The site on this ASCH domain-containing protein from Geodermatophilaceae posed a problem of mixed chemistry. An antibody Fv had to cover an acidic stretch of helix, strands bearing both charges and exposed amides, and an aromatic patch beside a loop. All structures and outcomes described here were computed, and no statement about binding was checked by experiment.

Target sequence: MIVEIVTGADERPEARVVDVDDLGSLHLALGVVTDEEAAEALERSGLGRLQDAETAFLDVAALRAAAEPRATAGNWTTRWDEMIAGARAQGWLSDDGAKLQVHVESAAGA

Starting Fv: VH: QVQLVQSGAEVKKPGASVKVSCKASGYDFTDYNIHWVRQAPGQGLEWMGRIQPLLAQTKYAPRLQDRVTMTRDTSTSTVYMELSSLRSEDTAVYYCARKENIKGLDYWGQGTTVTVSS VL: DVVMTQSPLSLPVTLGQPASISCKSSQSLVDDKGDTYLHWFQQRPGQSPRRLIYKVSNRASGVPDRFSGSGSGTDFTLKISRVEAEDVGVYYCMQNSPSLSTFGQGTRLEIK

Modelled complex:
Amino acid sequence: MIVEIVTGADERPEARVVDVDDLGSLHLALGVVTDEEAAEALERSGLGRLQDAETAFLDVAALRAAAEPRATAGNWTTRWDEMIAGARAQGWLSDDGAKLQVHVESAAGA
Amino acid sequence: QVQLVQSGAEVKKPGASVKVSCKASGYDFTDYNIHWVRQAPGQGLEWMGRIQPLLAQTKYAPRLQDRVTMTRDTSTSTVYMELSSLRSEDTAVYYCARKENIKGLDYWGQGTTVTVSS
Amino acid sequence: DVVMTQSPLSLPVTLGQPASISCKSSQSLVDDKGDTYLHWFQQRPGQSPRRLIYKVSNRASGVPDRFSGSGSGTDFTLKISRVEAEDVGVYYCMQNSPSLSTFGQGTRLEIK
């Protein structure tokens, strides 16, 4: 599952959730956008907030609401719970479970 | 209104420790990193480190890494900076500052004067 | 270790005249995404610092349009188009790398 910031049809950057059935590598992916555009698009979507150049916090409830209706894997809810439990165990989940730290990945991987 | 209110002035002897507090208000405390910056008398600004309050993750300036500790208490929206093994060169005004994501330090505390004298 | 070097360290200026402050980094500040995290701060006498410019050229909220920033790579400039009495103070550049942040040594602006 990836939260992706890309240029939308109206040239305005938008946040979207893709690969909803792949719960093994949740992260924020920046397309061809500035960090300012990404921060605004992420906040406008309600999915989360850009903390710095490498770190974002996602709203767990909003992410689930965006992803679950599009899920096709029969065990999706179980894998979701396992992802959240793994995040808590590794120290990436807030104490109340509402916010999840993710890594920000850029297109500049070359 | 965003405010960062720091604890009062401290006078310490060499070899002691000091712990300065920074209480945040007017925003969601865990949404923003808090940086610590100090300024010796008549000198420029020196970055000391930062803490991410949601998960208490820290990064410290290499020069200070063995003597500085930053912590937080989410229930009181307060961050702390502790500097140990104090030297006269640590005499400075200590500031906390909030980082607005990628836009640098947008709100600063009023400063806490720490004086280290024998 | 990124070293930030400002020049001049002292800048006397006549009221209403332009001022220009240089900040140079020991290495490129462009990250792997093409962003540059170079910020400018003002410290008026007896006050805490305040943000003027973020990411090279963006004015912070409430900063007058006589302040502008420019530059790229290792060379950056803060300009004041017309110096006013309230502009007296020390100006700092700062870089934010993922691991560290560093300030320039400051430029003291004075009215002569």

Residues are numbered sequentially along each chain, not by an antibody convention. Binder residues carry the prefix VH or VL, and unprefixed residues belong to the target.

## Candidate 1: VH Y32W and VL N58M

The pair VH Y32W and VL N58M scored below the starting design. In CDR-H1, VH Y32 had rested against R49 and hydrogen-bonded to it, while VL N58 in CDR-L2 only grazed E36. Neither replacement could be placed reliably. Losing the tyrosine hydroxyl may have mattered, but the two changes were not tested apart.

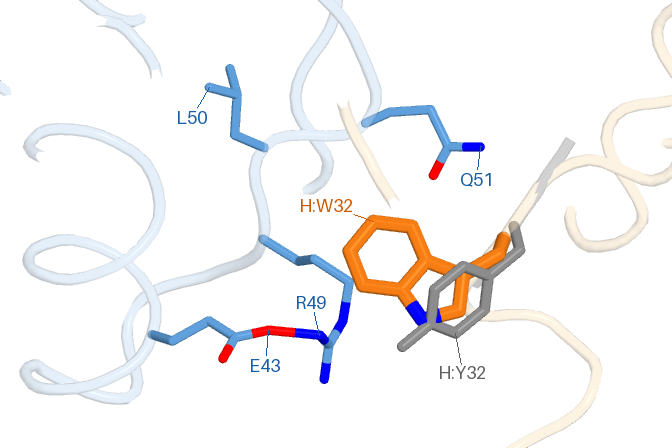
VH Y32W near target E43, R49, L50 and Q51, with the old side chain gray, the new one orange and target residues blue. These views use one predicted model apiece and draw its polar contacts as dashes; a bond that most other predictions lack is treated as absent in the text.

## Candidate 2: VH N101G

Predicted binding was weaker with VH N101G, so the starting design remained the current lead. This CDR-H3 asparagine had hydrogen-bonded to R49 and leaned on L50. Glycine has no side chain to do either, a possible cost in this background, although its modelled position was too uncertain to confirm that.

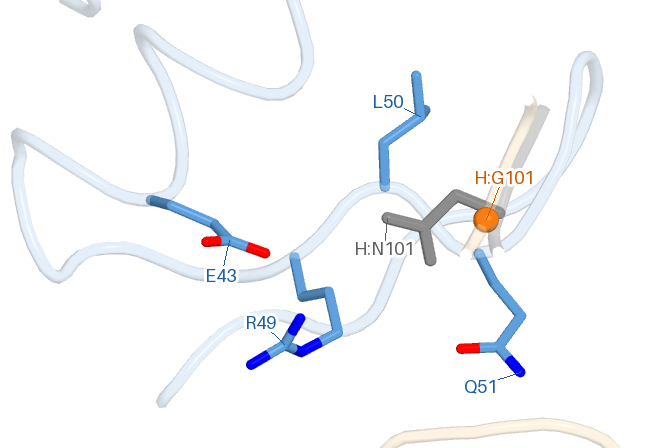
VH N101G beside target E43, R49, L50 and Q51.

## Candidate 3: VL D31N

With VL D31N, predicted affinity rose sharply, and this candidate became the current lead. The CDR-L1 aspartate had held its negative charge close to that of target D35. Asparagine, similar in size but neutral, merely brushed A53, and elsewhere VH L55 gained contact with S94. Since the new residue touched so little, relief of charge repulsion was the likeliest explanation.

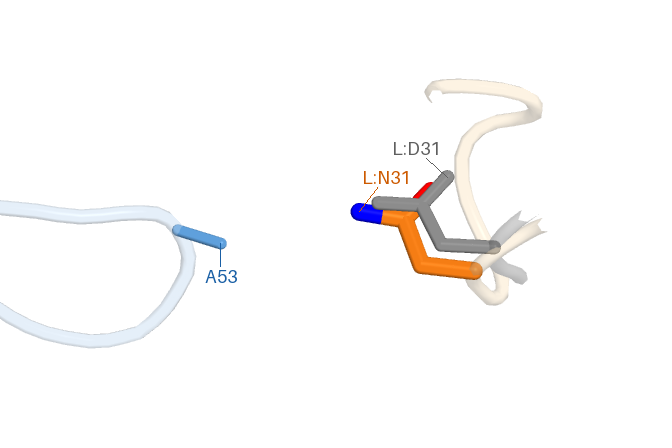
VL D31N next to target A53.

## Candidate 4: VH L54F

VH L54F was predicted to destabilize the complex severely and was not kept. The leucine in CDR-H2 had nestled among F57, S94 and K99. No dependable placement emerged for phenylalanine, so the cause could only be inferred: a larger, rigid ring may not have fitted the space that suited a branched aliphatic chain.

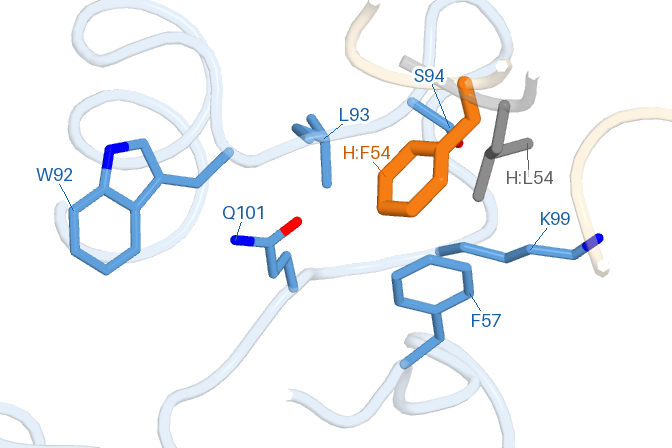
VH L54F among target F57, W92, S94 and K99.

## Candidate 5: VH I102T and VL K33R

Together, VH I102T and VL K33R improved the modelled interface, and both were carried forward. The CDR-H3 isoleucine had lain against three acids, D35, E36 and D52, whereas threonine met D35 and A53. VL R33 kept the lysine's contact with L30, gave up S106 and hydrogen-bonded to the A53 backbone. Elsewhere, VH N33 gained a hydrogen bond to D52 and VH K103 lost its salt bridge to E36. A small polar residue plausibly suited the acidic surroundings better, but neither change could be credited alone.

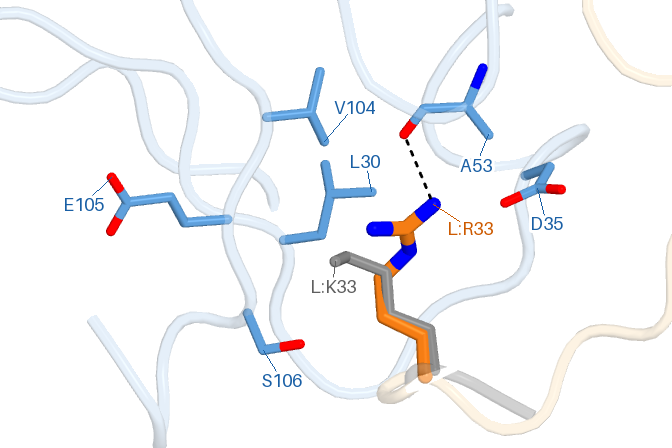
VL K33R with target L30, D35, A53 and S106.

## Candidate 6: VH D31I and VL D35N

Predicted affinity fell when VH D31I was combined with VL D35N, and both were dropped. Isoleucine preserved the backbone hydrogen bonds to R49 and Q51 but could not replace the aspartate's salt bridge to R49. VL N35 turned a like-charge approach to target D35 into a hydrogen bond, while VH N33 lost its bond to D52. The VH losses may have outweighed any benefit on VL.

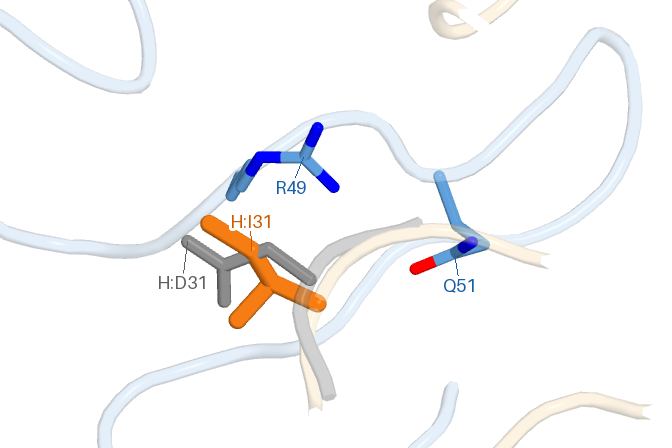
VH D31I facing target R49 and Q51.

## Candidate 7: VH L55N

VH L55N scored above the current lead and replaced it. Leucine had spread across F57, W92, S94 and Q101, whereas asparagine hydrogen-bonded to Q101 and the G91 backbone. Farther off, K99 gained salt bridges with VH D28 and VH D31 and a hydrogen bond with VH T30, while VH N33 and VH Q57 lost hydrogen bonds. This edge of the aromatic patch seemed to favor a partner for its polar groups, though the wider rearrangement may have contributed.

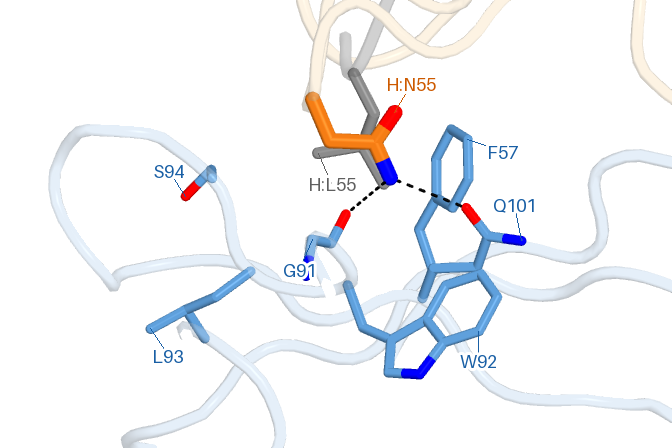
VH L55N near target F57, G91, W92, S94 and Q101.

## Candidate 8: VH D28K and VH N101G

The combination of VH D28K and VH N101G was predicted to stabilize the complex, and both changes joined the current lead. Lysine gave up the aspartate's salt bridge to K99 and found no lasting partner. Glycine lost the L50 contact and only skimmed Q51 and D52. Meanwhile, VH D31 switched its salt bridge from K99 to R49, VH N33 regained its bond to Q51 and VH N55 settled against F57, although VH T30 and VH Y32 lost hydrogen bonds.

Direct contacts at the changed positions did not explain the gain. The same glycine had scored lower in candidate 2, so either the lysine or the altered background presumably made the difference.

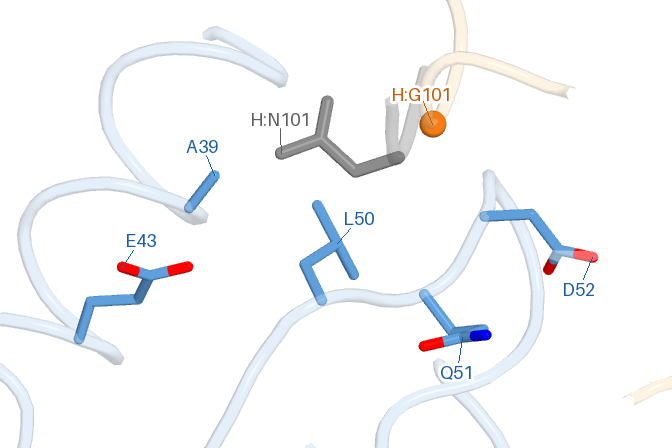
VH N101G alongside target L50, Q51 and D52.

## Candidate 9: VL R33N and VL D35N

Introducing VL R33N with VL D35N left predicted binding essentially unchanged, and the current lead stood. VL N33 lost the arginine's contact with L30 and made only glancing contact with D35 and S106. VL N35 again replaced a like-charge approach with a hydrogen bond to D35, while VH D31 lost its salt bridge to R49. Gains and losses may have cancelled, or each may have been small.

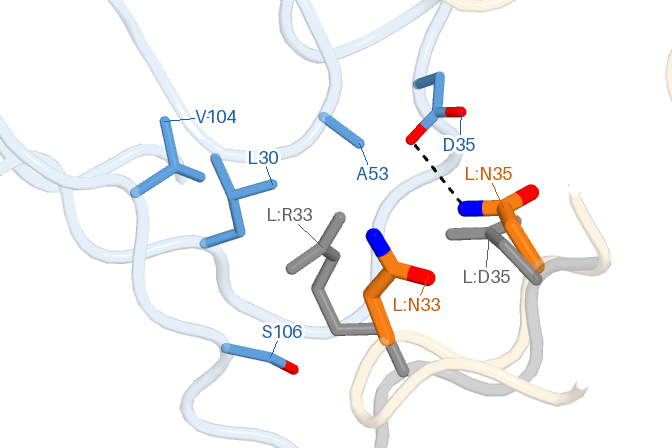
VL R33N and VL D35N with target L30, D35, A53 and S106.

## Candidate 10: VH N55L and VH T102I

Restoring two starting residues through VH N55L and VH T102I made the modelled interface deteriorate badly, and neither was retained. Leucine covered more of the aromatic patch but lost the hydrogen bond to Q101, which VH Q57 picked up. Isoleucine added contact with E36 but lost the bond to D35, and the salt bridge from VH R72 to D95 also disappeared. Extra nonpolar contact apparently could not replace polar pairing, as candidate 7 had suggested for VH position 55.

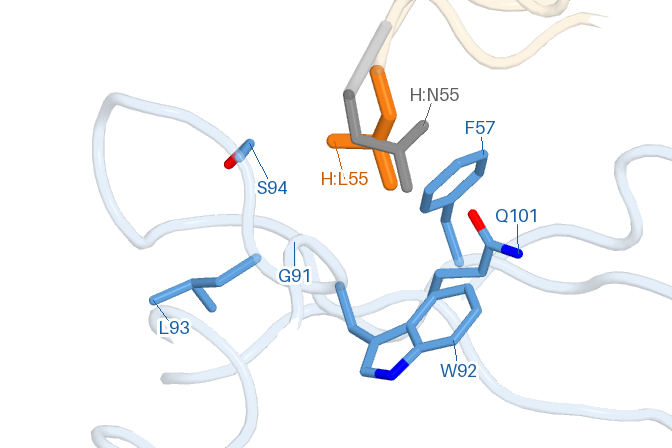
VH N55L against target F57, W92, S94 and Q101.

## Candidate 11: VH T30V and VH N33P

The candidate carrying VH T30V and VH N33P scored far below the current lead. Threonine had only just reached Q51, and valine made no persistent contact. Proline still touched Q51 but lacked the asparagine's hydrogen bond, and VH Q52 shifted its own bond from Q101 to Q51. Proline, which also constrains the backbone, was the likelier cause, though it was not isolated.

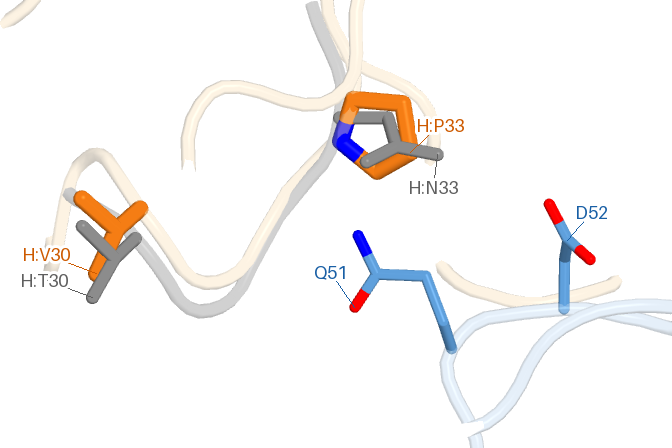
VH N33P and VH T30V near target Q51 and D52.

## Candidate 12: VH G101T

Predicted affinity held steady with VH G101T, so glycine stayed. Threonine rested on L50, where glycine had made only faint contact with Q51 and D52. Recovering the L50 contact therefore appeared to be worth little in this background.

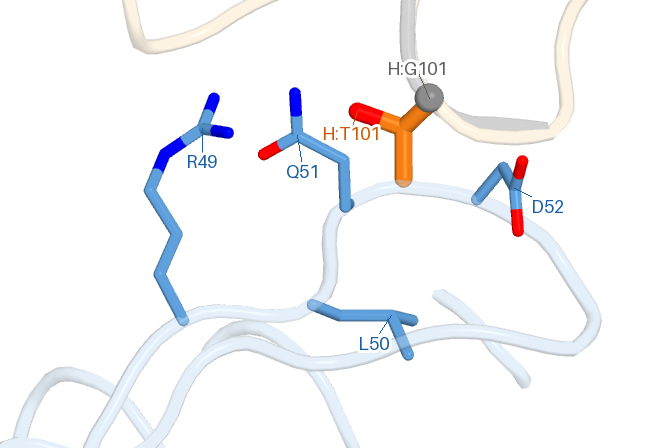
VH G101T beside target R49, L50, Q51 and D52.

## Candidate 13: VH D31E

VH D31E gave weaker predicted binding and was set aside. Glutamate still lay against R49 and formed the salt bridge, but the backbone hydrogen bonds to R49 and Q51 were gone. Accommodating the extra methylene probably displaced the main chain. Taken with candidate 6, this suggested that both the charge and the short reach of aspartate mattered.

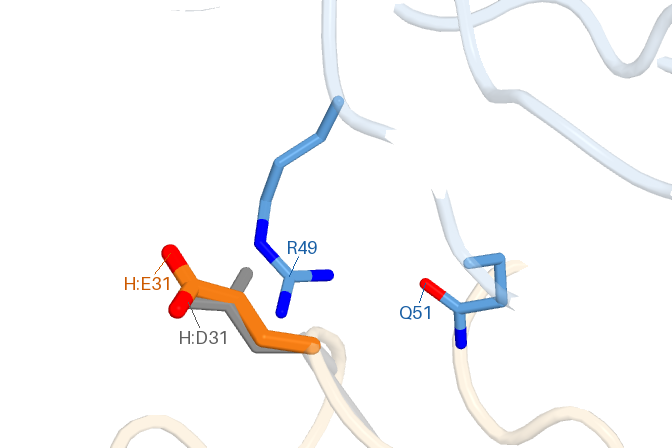
VH D31E facing target R49 and Q51.

## Candidate 14: VH T102S

VH T102S scored about level with the current lead and was not adopted. Serine kept both the hydrogen bond and the close contact with D35, losing only threonine's contact with A53. The hydroxyl thus seemed more important than the methyl group.

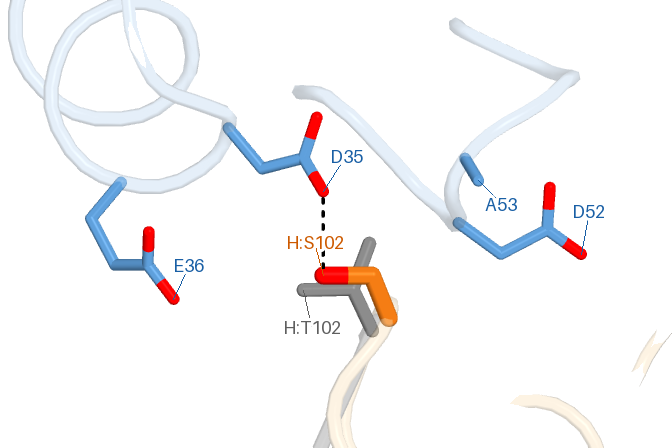
VH T102S among target D35, E36, D52 and A53.

## Candidate 15: VH Q57K and VH G101T

With VH Q57K and VH G101T, the modelled interface neither improved nor deteriorated appreciably, and the current lead was retained. Glutamine had hydrogen-bonded to the G91 backbone and touched W92. Lysine bonded to the Q90 backbone instead and lay along G91 and W92, while threonine again reached L50. As the threonine had been neutral alone, VH position 57 appeared to accept either long polar side chain.

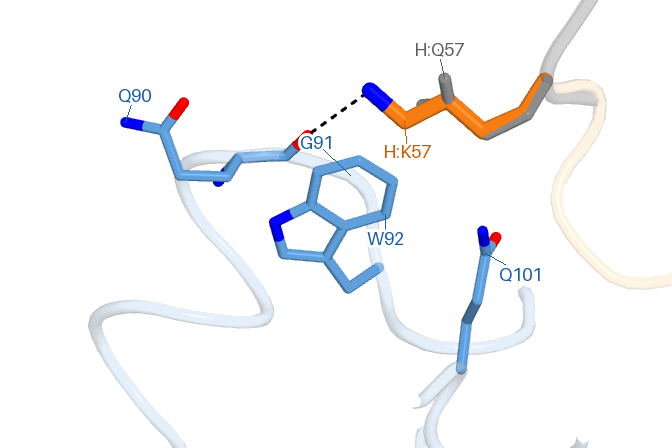
VH Q57K near target Q90, G91, W92 and Q101.

## The final design and what the target favored

The best design overall was candidate 8, which scored far above the start. It carried VH D28K, VH L55N, VH N101G, VH I102T, VL D31N and VL K33R, and its interface was predicted with confidence.

Final Fv: VH: QVQLVQSGAEVKKPGASVKVSCKASGYKFTDYNIHWVRQAPGQGLEWMGRIQPLNAQTKYAPRLQDRVTMTRDTSTSTVYMELSSLRSEDTAVYYCARKEGTKGLDYWGQGTTVTVSS VL: DVVMTQSPLSLPVTLGQPASISCKSSQSLVNDRGDTYLHWFQQRPGQSPRRLIYKVSNRASGVPDRFSGSGSGTDFTLKISRVEAEDVGVYYCMQNSPSLSTFGQGTRLEIK

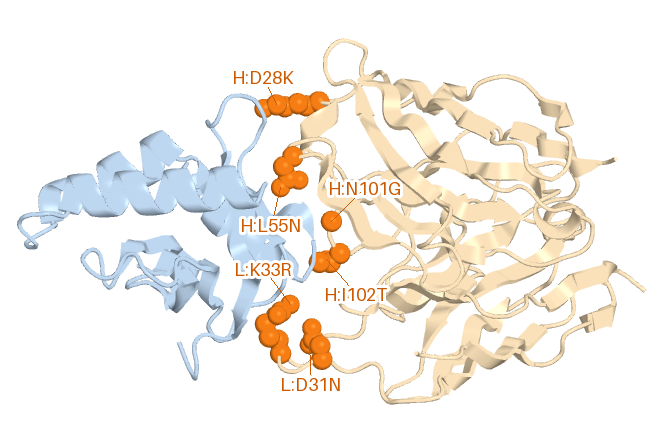
The whole final complex, with the target pale blue, the binder pale orange and side chains that differ from the start as orange spheres.

Around the acidic D35 and E36, the predictions favored a neutral amide at VL position 31 and a small hydroxyl side chain at VH position 102. VL Y37 hydrogen-bonded to D35, VL K55 formed salt bridges with both acids, and VH K103 lay against E36. Neutralizing VL D35, tried only alongside other changes, brought no net gain.

At R49 and Q51, the preferred partners were aspartate at VH position 31 and asparagine at VH position 33. Around F57, the predictions favored leucine at VH position 54 beside an asparagine at VH position 55 that could bond to Q101. VH Q52 and a long polar residue at VH position 57 supported them, and framework VH R72 paired with D95. VH position 101 accepted glycine or threonine in the final background.

The predictions argued against an acid at VL position 31, an aromatic ring at VH position 54 and a longer acid at VH position 31, and probably against proline at VH position 33. They also disfavored trading the hydrogen bonds at VH positions 55 and 102 for hydrophobic bulk.